# A nanobody against a Planctomycetota core-binding domain protein

The target was a core-binding (CB) domain-containing protein from Planctomycetota, possibly a single domain of it.

Target sequence: MSHSFEPVAAKYLAAKKLSSGTCKEYRGTVTKWASWGKGVDVDQIGRSHLREFLDWVHEKATANGGSNAGRAANKSRENLRVILSWAWEQDYLEKLPRFPKPKPQRNVAGRHYLTTPI

Starting nanobody, numbered sequentially along the chain: QVQLVESGGGSVQAGGSLRLSCAASGRTDSTNEMAWFRQAPGKERENVAVIIIILDLTYYAESVKGRFTISRDNAKNTVYLQMNSLKPEDTAVYYCAAVKDYVGRDILPDEVDYWGQGTQVTVSS

The predicted pose of the binder on its target:
């Protein structure tokens, strides 16, 4: 039986005794996934679905005047990776999908740090 | 054990509104999804709305989307179904349902763990 992502993610949240703040973060990512609305089953999520979703998160954050859309997308990326890894451990999928590379982002203070080669 | 009691059913003319309530009691912390089903005479019981509690995420059958809203009052252990723009084809017995597992949309009747006794909704032309 194939499974939608959202009920599997809800099971993850229920199984992990997370703090209310951490639970709210994961809930935010899951509700964004549901709003994106491609309806792909958890075992069919591939790299292209992840890229499209994270691009969509980035685009929405930019359109809403967000100052760090890369940070918003990368947070969703981290949360998805944790949830899908758990789903894989629980046999909801046979193979963990490859994730796209993180998007450029600014640090917490909003500064862009450059690495100086020696 | 979970007990579910529906209320708010009745008769209304087409285009009208009704709000159904489902009061849950007992070991409600073991239920993870709540839903509304309906059954018209001679038809199979169908899922019309779902809420995944931990996500506060809702789903609707296409036939009711935009007209019906499922919501929950966590403090009262009560789930609601606001039904607007009612049509004669919405005439049915409406059942509150509770599910221990995580199913998401399109819950099958055999996946439901607890049923209410139902409340009649009648929409006249």
């Amino acid at each position: 039986m194939s499974h939608s992502f959202e009920p599997v993610a809800a099971k993850y949240l229920a199984a992990k005794k997370l703090s209310s703040g951490t639970c709210k973060e994961y809930r935010g990512t899951v509700t964004k996934w549901a709003s994106w609305g491609k309806g792909v089953d958890v075992d069919q999520i591939g790299r292209s679905h992840l890229r499209e979703f994270l691009d969509w998160v980035h685009e929405k954050a930019t359109a809403n005047g967000g100052s760090n859309a890369g940070r918003a997308a990368n947070k969703s990326r981290e949360n998805l990776r944790v949830i899908l890894s758990w789903a894989w451990e629980q046999d909801y999928l046979e193979k963990l999908p490859r994730f796209p590379k993180p998007k450029p982002q600014r640090n917490v203070a909003g500064r862009h740090y450059l690495t100086t080669p020696i | 054990q979970v007990q579910l009691v529906e209320s708010g059913g009745g008769s209304v003319q087409a285009g009208g509104s009704l709000r159904l309530s489902c009061a849950a009691s007992g070991r409600t912390d073991s239920t993870n999804e709540m839903a509304w089903f309906r059954q018209a005479p001679g038809k199979e019981r169908e899922n019309v709305a779902v809420i995944i509690i931990i996500l506060d995420l809702t789903y609707y059958a296409e036939s009711v989307k935009g007209r019906f809203t499922i919501s929950r009052d966590n403090a009262k252990n009560t789930v609601y179904l606001q039904m607007n723009s009612l049509k004669p084809e919405d005439t049915a017995v409406y059942y509150c349902a509770a599910v221990k597992d995580y199913v998401g949309r399109d819950i099958l009747p055999d996946e439901v763990d607890y049923w209410g006794q139902g409340t009649q909704v009648t929409v006249s032309s």

All structures here were predicted, and every effect on binding is a judgment computed from the modelled interface, with nothing measured.

## CDR3 near the target's Pro7 and Lys11

Round 1 made Y102F in the binder's CDR3, where Tyr102 lay against the target's helical residues Pro7, Ala10 and Lys11. The mutation was computed to be favorable and gave a new running best. Phe102 kept those contacts and added Ala14. Proline, alanines and the hydrocarbon stem of a lysine make a largely nonpolar surface, which probably suited a ring without a hydroxyl.

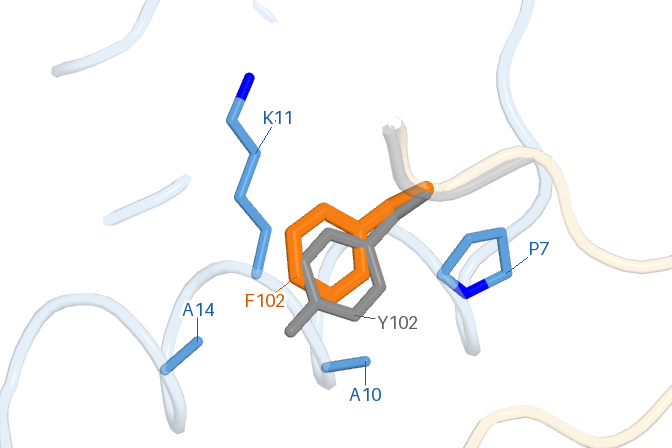
Y102F, with the old side chain in gray, the new one in orange and the target's Pro7, Ala10, Lys11 and Ala14 in blue. Each close-up shows one of several predicted models, with close polar atoms joined by dashes; the discussion ignores those that don't recur across predictions.

Round 2 paired V99I and V103Y in CDR3. Val99 had no stable contact with the target, and Val103 only grazed its Pro7. The calculation strongly disfavored the pair, and it was dropped. Ile99 stayed off the target and Tyr103 still just brushed Pro7, so the contacts offered no explanation.

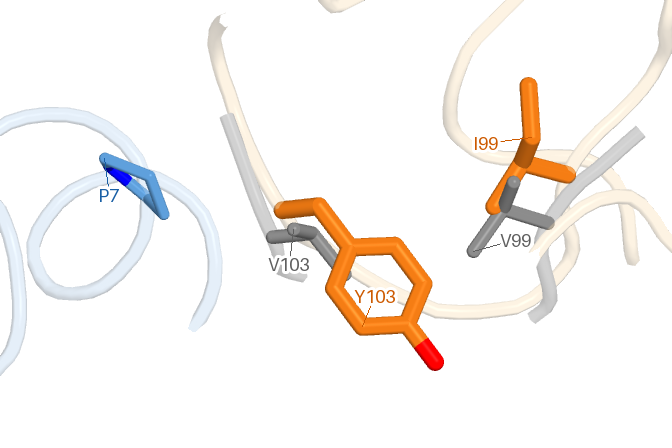
V99I and V103Y, with the target's Pro7.

Round 3 combined V103Y, again at the edge of the target's Pro7, with E111Q, at a CDR3 glutamate that made no lasting target contact. This pair was favored by the calculation, and both mutations joined the running best. Neither position changed its contacts, but the salt bridge from the binder's Asp101 to the target's Lys11, also seen in the starting design, reappeared. Neither mutation could be credited alone, though the tolerance of Tyr103 here cast suspicion on V99I in round 2.

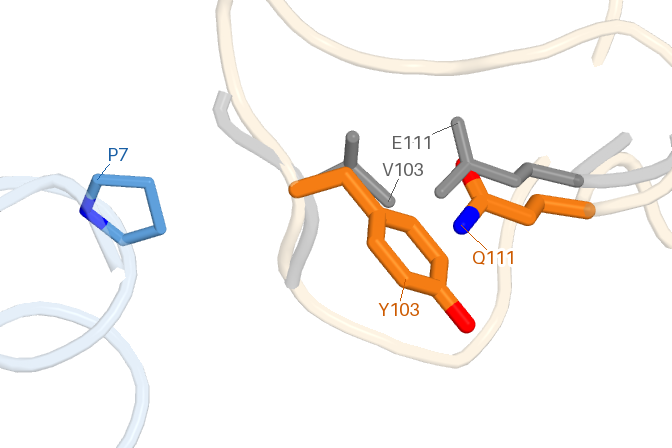
V103Y and E111Q, with the target's Pro7.

## CDR2 and CDR3 across the helical face

Round 4 introduced L57G and G104P. Leu57 in CDR2 rested on the target's Glu6 and Ala34, while Gly104 in CDR3 skimmed Pro7. Together they were computed to be strongly unfavorable and were discarded. The nanobody could no longer be placed with confidence. Losing the leucine side chain could have done this, as could forcing a rigid proline into a flexible glycine position.

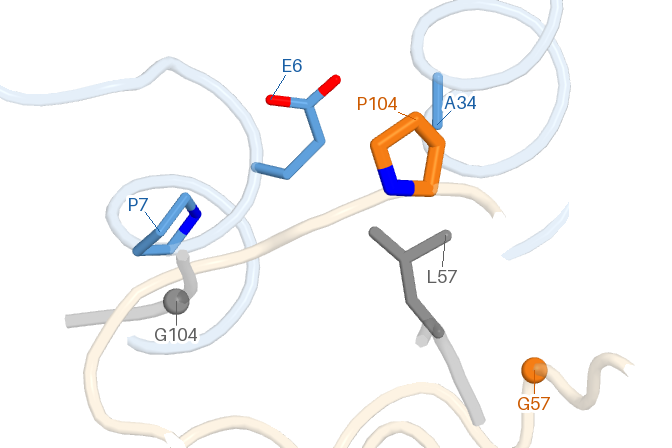
L57G and G104P, with the target's Glu6, Pro7 and Ala34.

In round 5 the mutations were L55I and D101I. The binder's Leu55, in CDR2, touched the target's Glu6, Ala10, Arg27 and Val30, and Asp101 formed the salt bridge to Lys11. The calculation disfavored them by a wide margin, so the running best stood. Ile55 lost Val30, perhaps because isoleucine branches closer to the backbone, and uncharged Ile101 lost hold of the target. Either loss may have mattered.

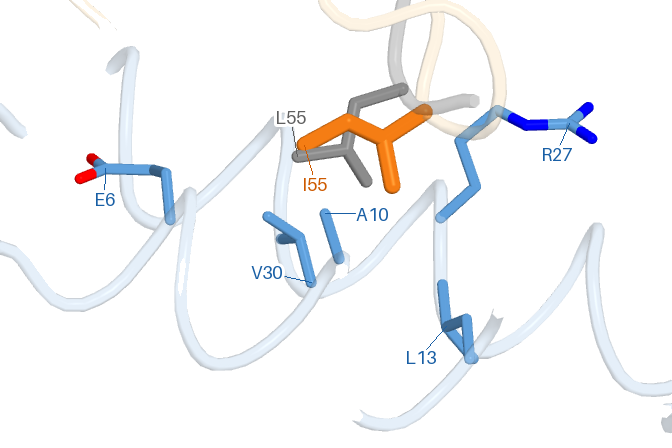
L55I, with the target's Glu6, Ala10, Leu13, Arg27 and Val30.

Round 6 tested F102R alone, replacing the ring that covered the target's Pro7, Ala10, Lys11 and Ala14. It was computed to be highly unfavorable and was not kept. Arg102 found no consistent contact, and a new salt bridge from the binder's Arg105 to the target's Glu6 did not compensate. A positive charge was probably a poor match for a nonpolar patch bordered by lysine.

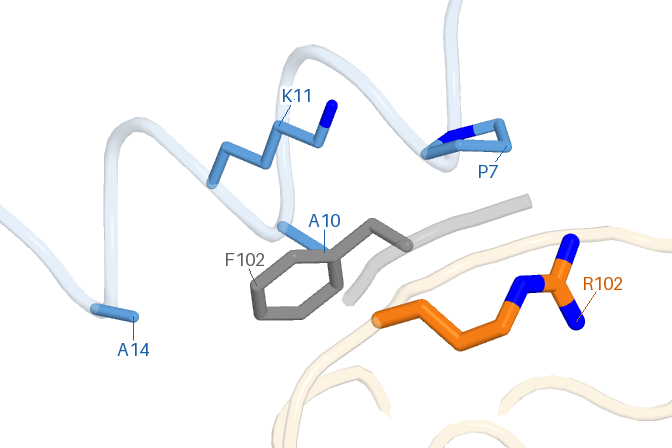
F102R, with the target's Pro7, Ala10, Lys11 and Ala14.

Round 7 put the opposite charge over the same patch with F102D. This was strongly disfavored as well, and Phe102 stayed. No reliable binding arrangement emerged. Although aspartate might in principle pair with the target's Lys11, the two charged variants together suggested that nonpolar coverage was what counted here.

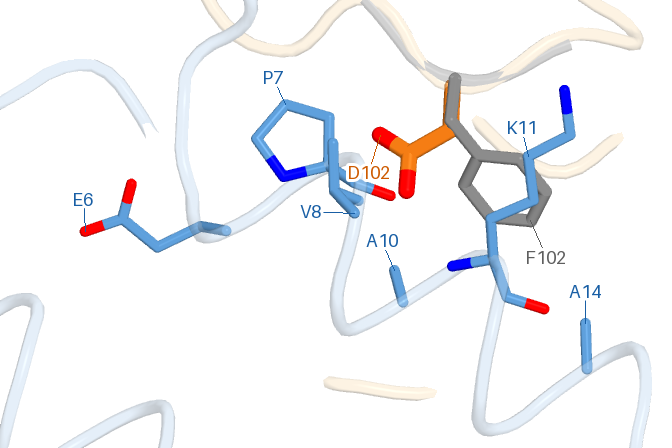
F102D laid onto the earlier design's pose, with the target's Glu6, Pro7, Val8, Ala10, Lys11 and Ala14.

Round 8 combined I54F with the reversion Y103V. Ile54 in CDR2 sat against the target's Ala10, Leu13 and Ala14 and made a backbone hydrogen bond to Arg27, while Tyr103 lightly touched Pro7. The pair was computed to be very unfavorable and was set aside. The modelled pose became uncertain. Since earlier designs had accommodated Val103, an oversized ring at position 54 was the likelier cause, though it was not tested alone.

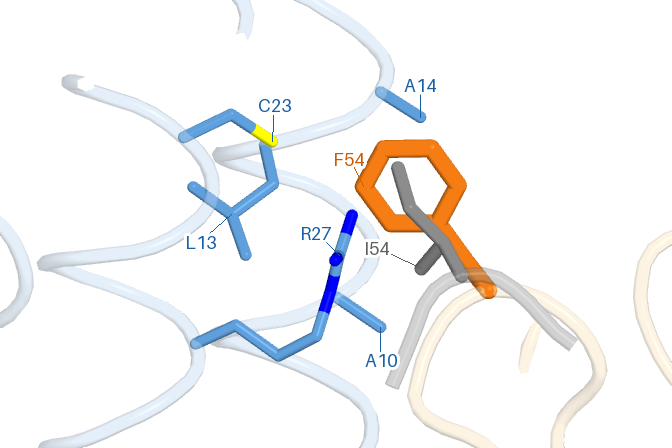
I54F, with the target's Ala10, Leu13, Ala14, Cys23 and Arg27.

Round 9 made D110S, at a CDR3 aspartate with no regular partner on the target. The calculation was essentially indifferent, and the running best kept Asp110. Ser110 also stayed clear of the target, so this charge seemed to matter little.

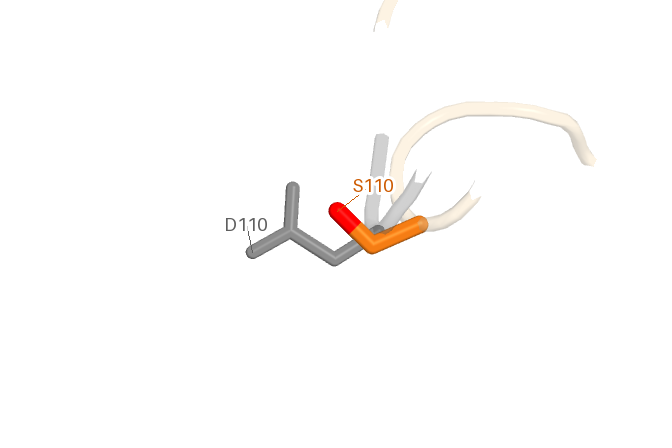
D110S, with no target residue near enough to draw.

Round 10 brought in L57F and G104V, replacing the leucine on the target's Glu6 and Ala34 and the glycine beside Pro7. The combination was heavily disfavored by the calculation and went no further. Phe57 added the target's Val30 and Thr31, Val104 settled against Pro7, and the binder's Ile54 reached Cys23. However, Leu55 lost the target's Arg27 and Phe102 lost Pro7. The added bulk may have shifted the nanobody, gaining new contacts at the expense of better ones.

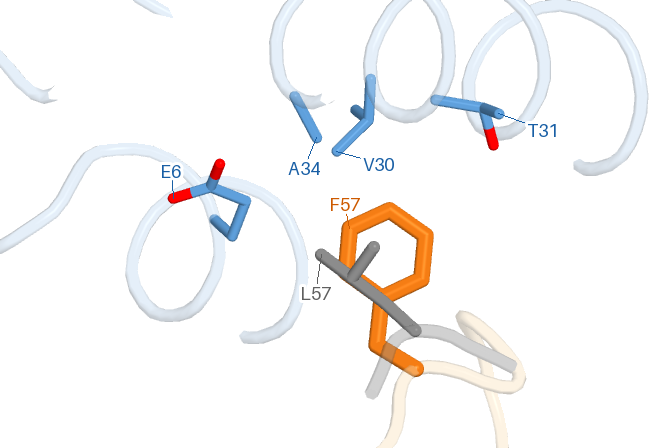
L57F, with the target's Glu6, Val30, Thr31 and Ala34.

Round 11 changed only the binder's Leu55, which lay among the target's Glu6, Ala10, Arg27 and Val30, through L55Y. The computed effect was sharply unfavorable, and leucine was retained. The prediction no longer settled on a trustworthy pose. A long, rigid ring with a polar tip probably could not fit where leucine had.

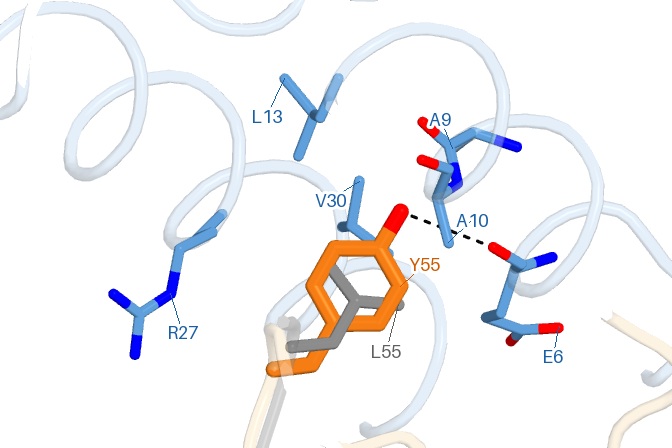
L55Y, with the target's Glu6, Ala9, Ala10, Leu13, Arg27 and Val30.

## The CDR3 rim and the central contacts

Round 12 made R105W and I107V, at CDR3 positions that had no persistent target contact in the running best. The calculation favored the pair, and both were carried forward. Neither new side chain engaged the target steadily, but the binder's Asp106, between them, gained a hydrogen bond to Ser4 in a target loop. The benefit may therefore have come indirectly, through the conformation of CDR3, and could not be assigned to either mutation.

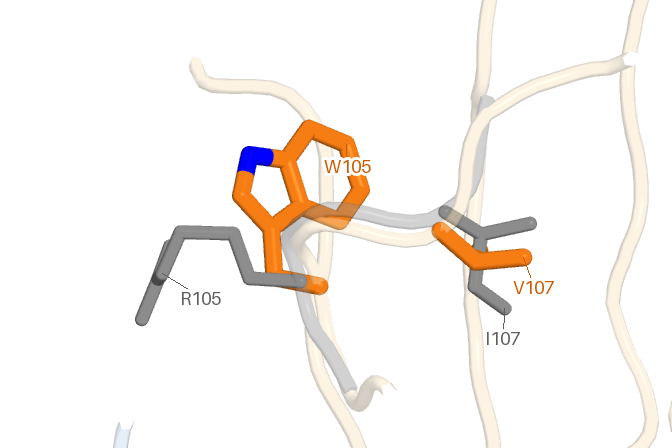
R105W and I107V, with no target residue close enough to be shown.

Round 13 joined L55W to G104I. Leu55 still contacted the target's Glu6, Ala10, Arg27 and Val30, and Gly104 lay at the fringe of Pro7. These mutations were computed to be strongly unfavorable and were abandoned. The nanobody's position on the target became doubtful. Crowding at 55 would agree with the tyrosine result, but every variant that replaced Gly104 had also fared badly, so either site could have been responsible.

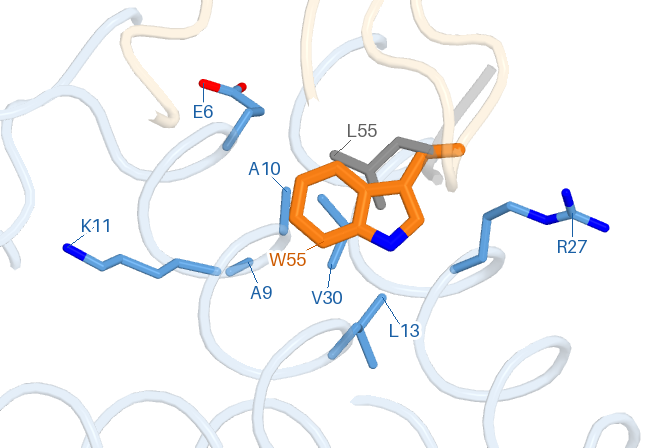
L55W laid onto the earlier design's pose, with the target's Glu6, Ala9, Ala10, Lys11, Leu13, Arg27 and Val30.

Round 14 combined D101E, lengthening the binder's salt-bridge partner for the target's Lys11, with D110S, at the aspartate away from the interface. The pair was computed to be about neutral and was not adopted. Glu101 made only glancing contact with Lys11, and Ser110 no steady contact at all. A well-formed salt bridge thus seemed dispensable, at least with an acidic residue still nearby.

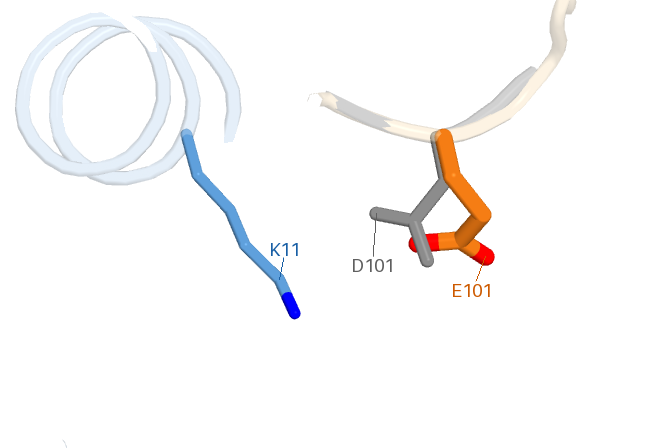
D101E, with the target's Lys11.

Round 15 applied I52L and Y103A. Ile52 in CDR2 leaned on the target's Glu6 and Pro7, and Tyr103 brushed Pro7. The calculation found them markedly unfavorable, leaving the running best unchanged. Leu52 kept the same partners, while Ala103 fell out of contact. Elsewhere the binder's Leu55 gained the target's Leu13, and Trp105 gained Glu6 and Pro7. But Ile54 lost the target's Ala14, Phe102 lost Pro7, and the hydrogen bond from Asp106 to Ser4 disappeared. One or both mutations apparently reseated the loops in a poorer fit.

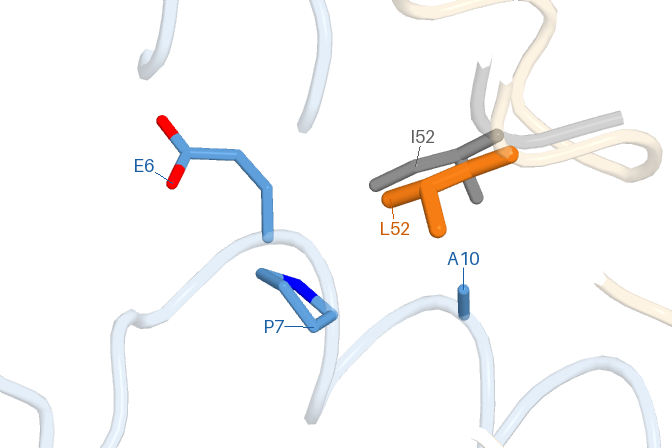
I52L, with the target's Glu6, Pro7 and Ala10.

Round 16 trimmed the binder's Ile54, which touched the target's Ala10, Leu13 and Ala14, with I54V. The mutation was disfavored by the calculation and was not retained. Val54 held Ala10 and Leu13 but no longer reached Ala14. Shorter by one carbon, it probably left this hydrophobic site underfilled.

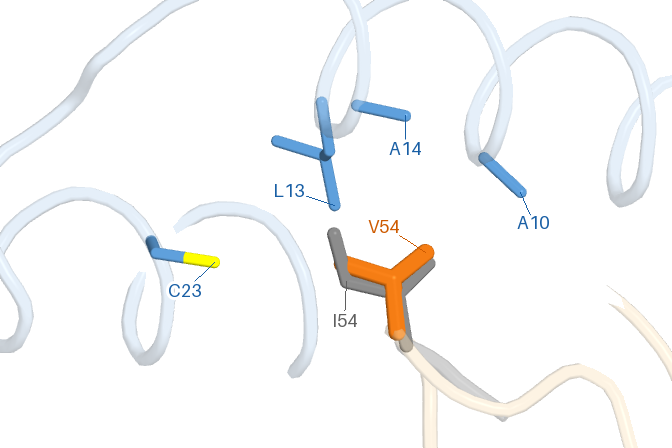
I54V, with the target's Ala10, Leu13, Ala14 and Cys23.

Round 17 restored starting residues through F102Y and V107I. Phe102 covered the target's Pro7, Ala10, Lys11 and Ala14, whereas Val107 had no stable target contact. The pair was computed to be unfavorable and was dropped. Tyr102 lost Ala14, and Ile107 remained off the target. This mirrored round 1 and pointed to the hydroxyl, although a contribution from V107I could not be excluded.

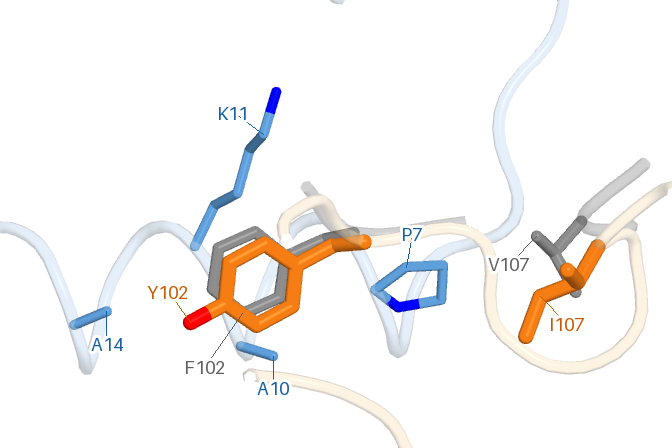
F102Y and V107I, with the target's Pro7, Ala10, Lys11 and Ala14.

## The whole interface

The best design overall came from round 12 and carried Y102F, V103Y, R105W, I107V and E111Q. The calculation favored it greatly over the starting nanobody, and its interface was predicted with confidence.

Final sequence: QVQLVESGGGSVQAGGSLRLSCAASGRTDSTNEMAWFRQAPGKERENVAVIIIILDLTYYAESVKGRFTISRDNAKNTVYLQMNSLKPEDTAVYYCAAVKDFYGWDVLPDQVDYWGQGTQVTVSS

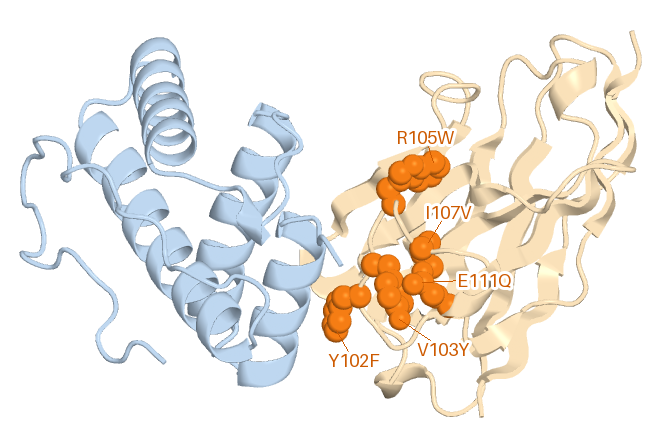
The final complex, with the target in pale blue, the binder in pale orange and the side chains that differ from the start as orange spheres.

For this target, the predictions favor closely fitted nonpolar side chains over the helical surface around Pro7, Ala10, Leu13 and Ala14. The clearest preferences in the binder are phenylalanine at 102 and isoleucine at 54, each reaching the target's Ala14, and leucine at 55, extending to Arg27 and Val30. Ile52 and Leu57 complete the patch around the target's Glu6, and they and Gly104 are best left in place, though each was changed only alongside another mutation.

At the rim, the predictions are compatible with either acidic residue at 101 near the target's Lys11, and the favored design has Asp106 hydrogen-bonded to Ser4. They weigh against charge or a hydroxyl at 102, a shorter side chain at 54, aromatic bulk at 55 and probably at 54, and extra contacts that displace the central ones.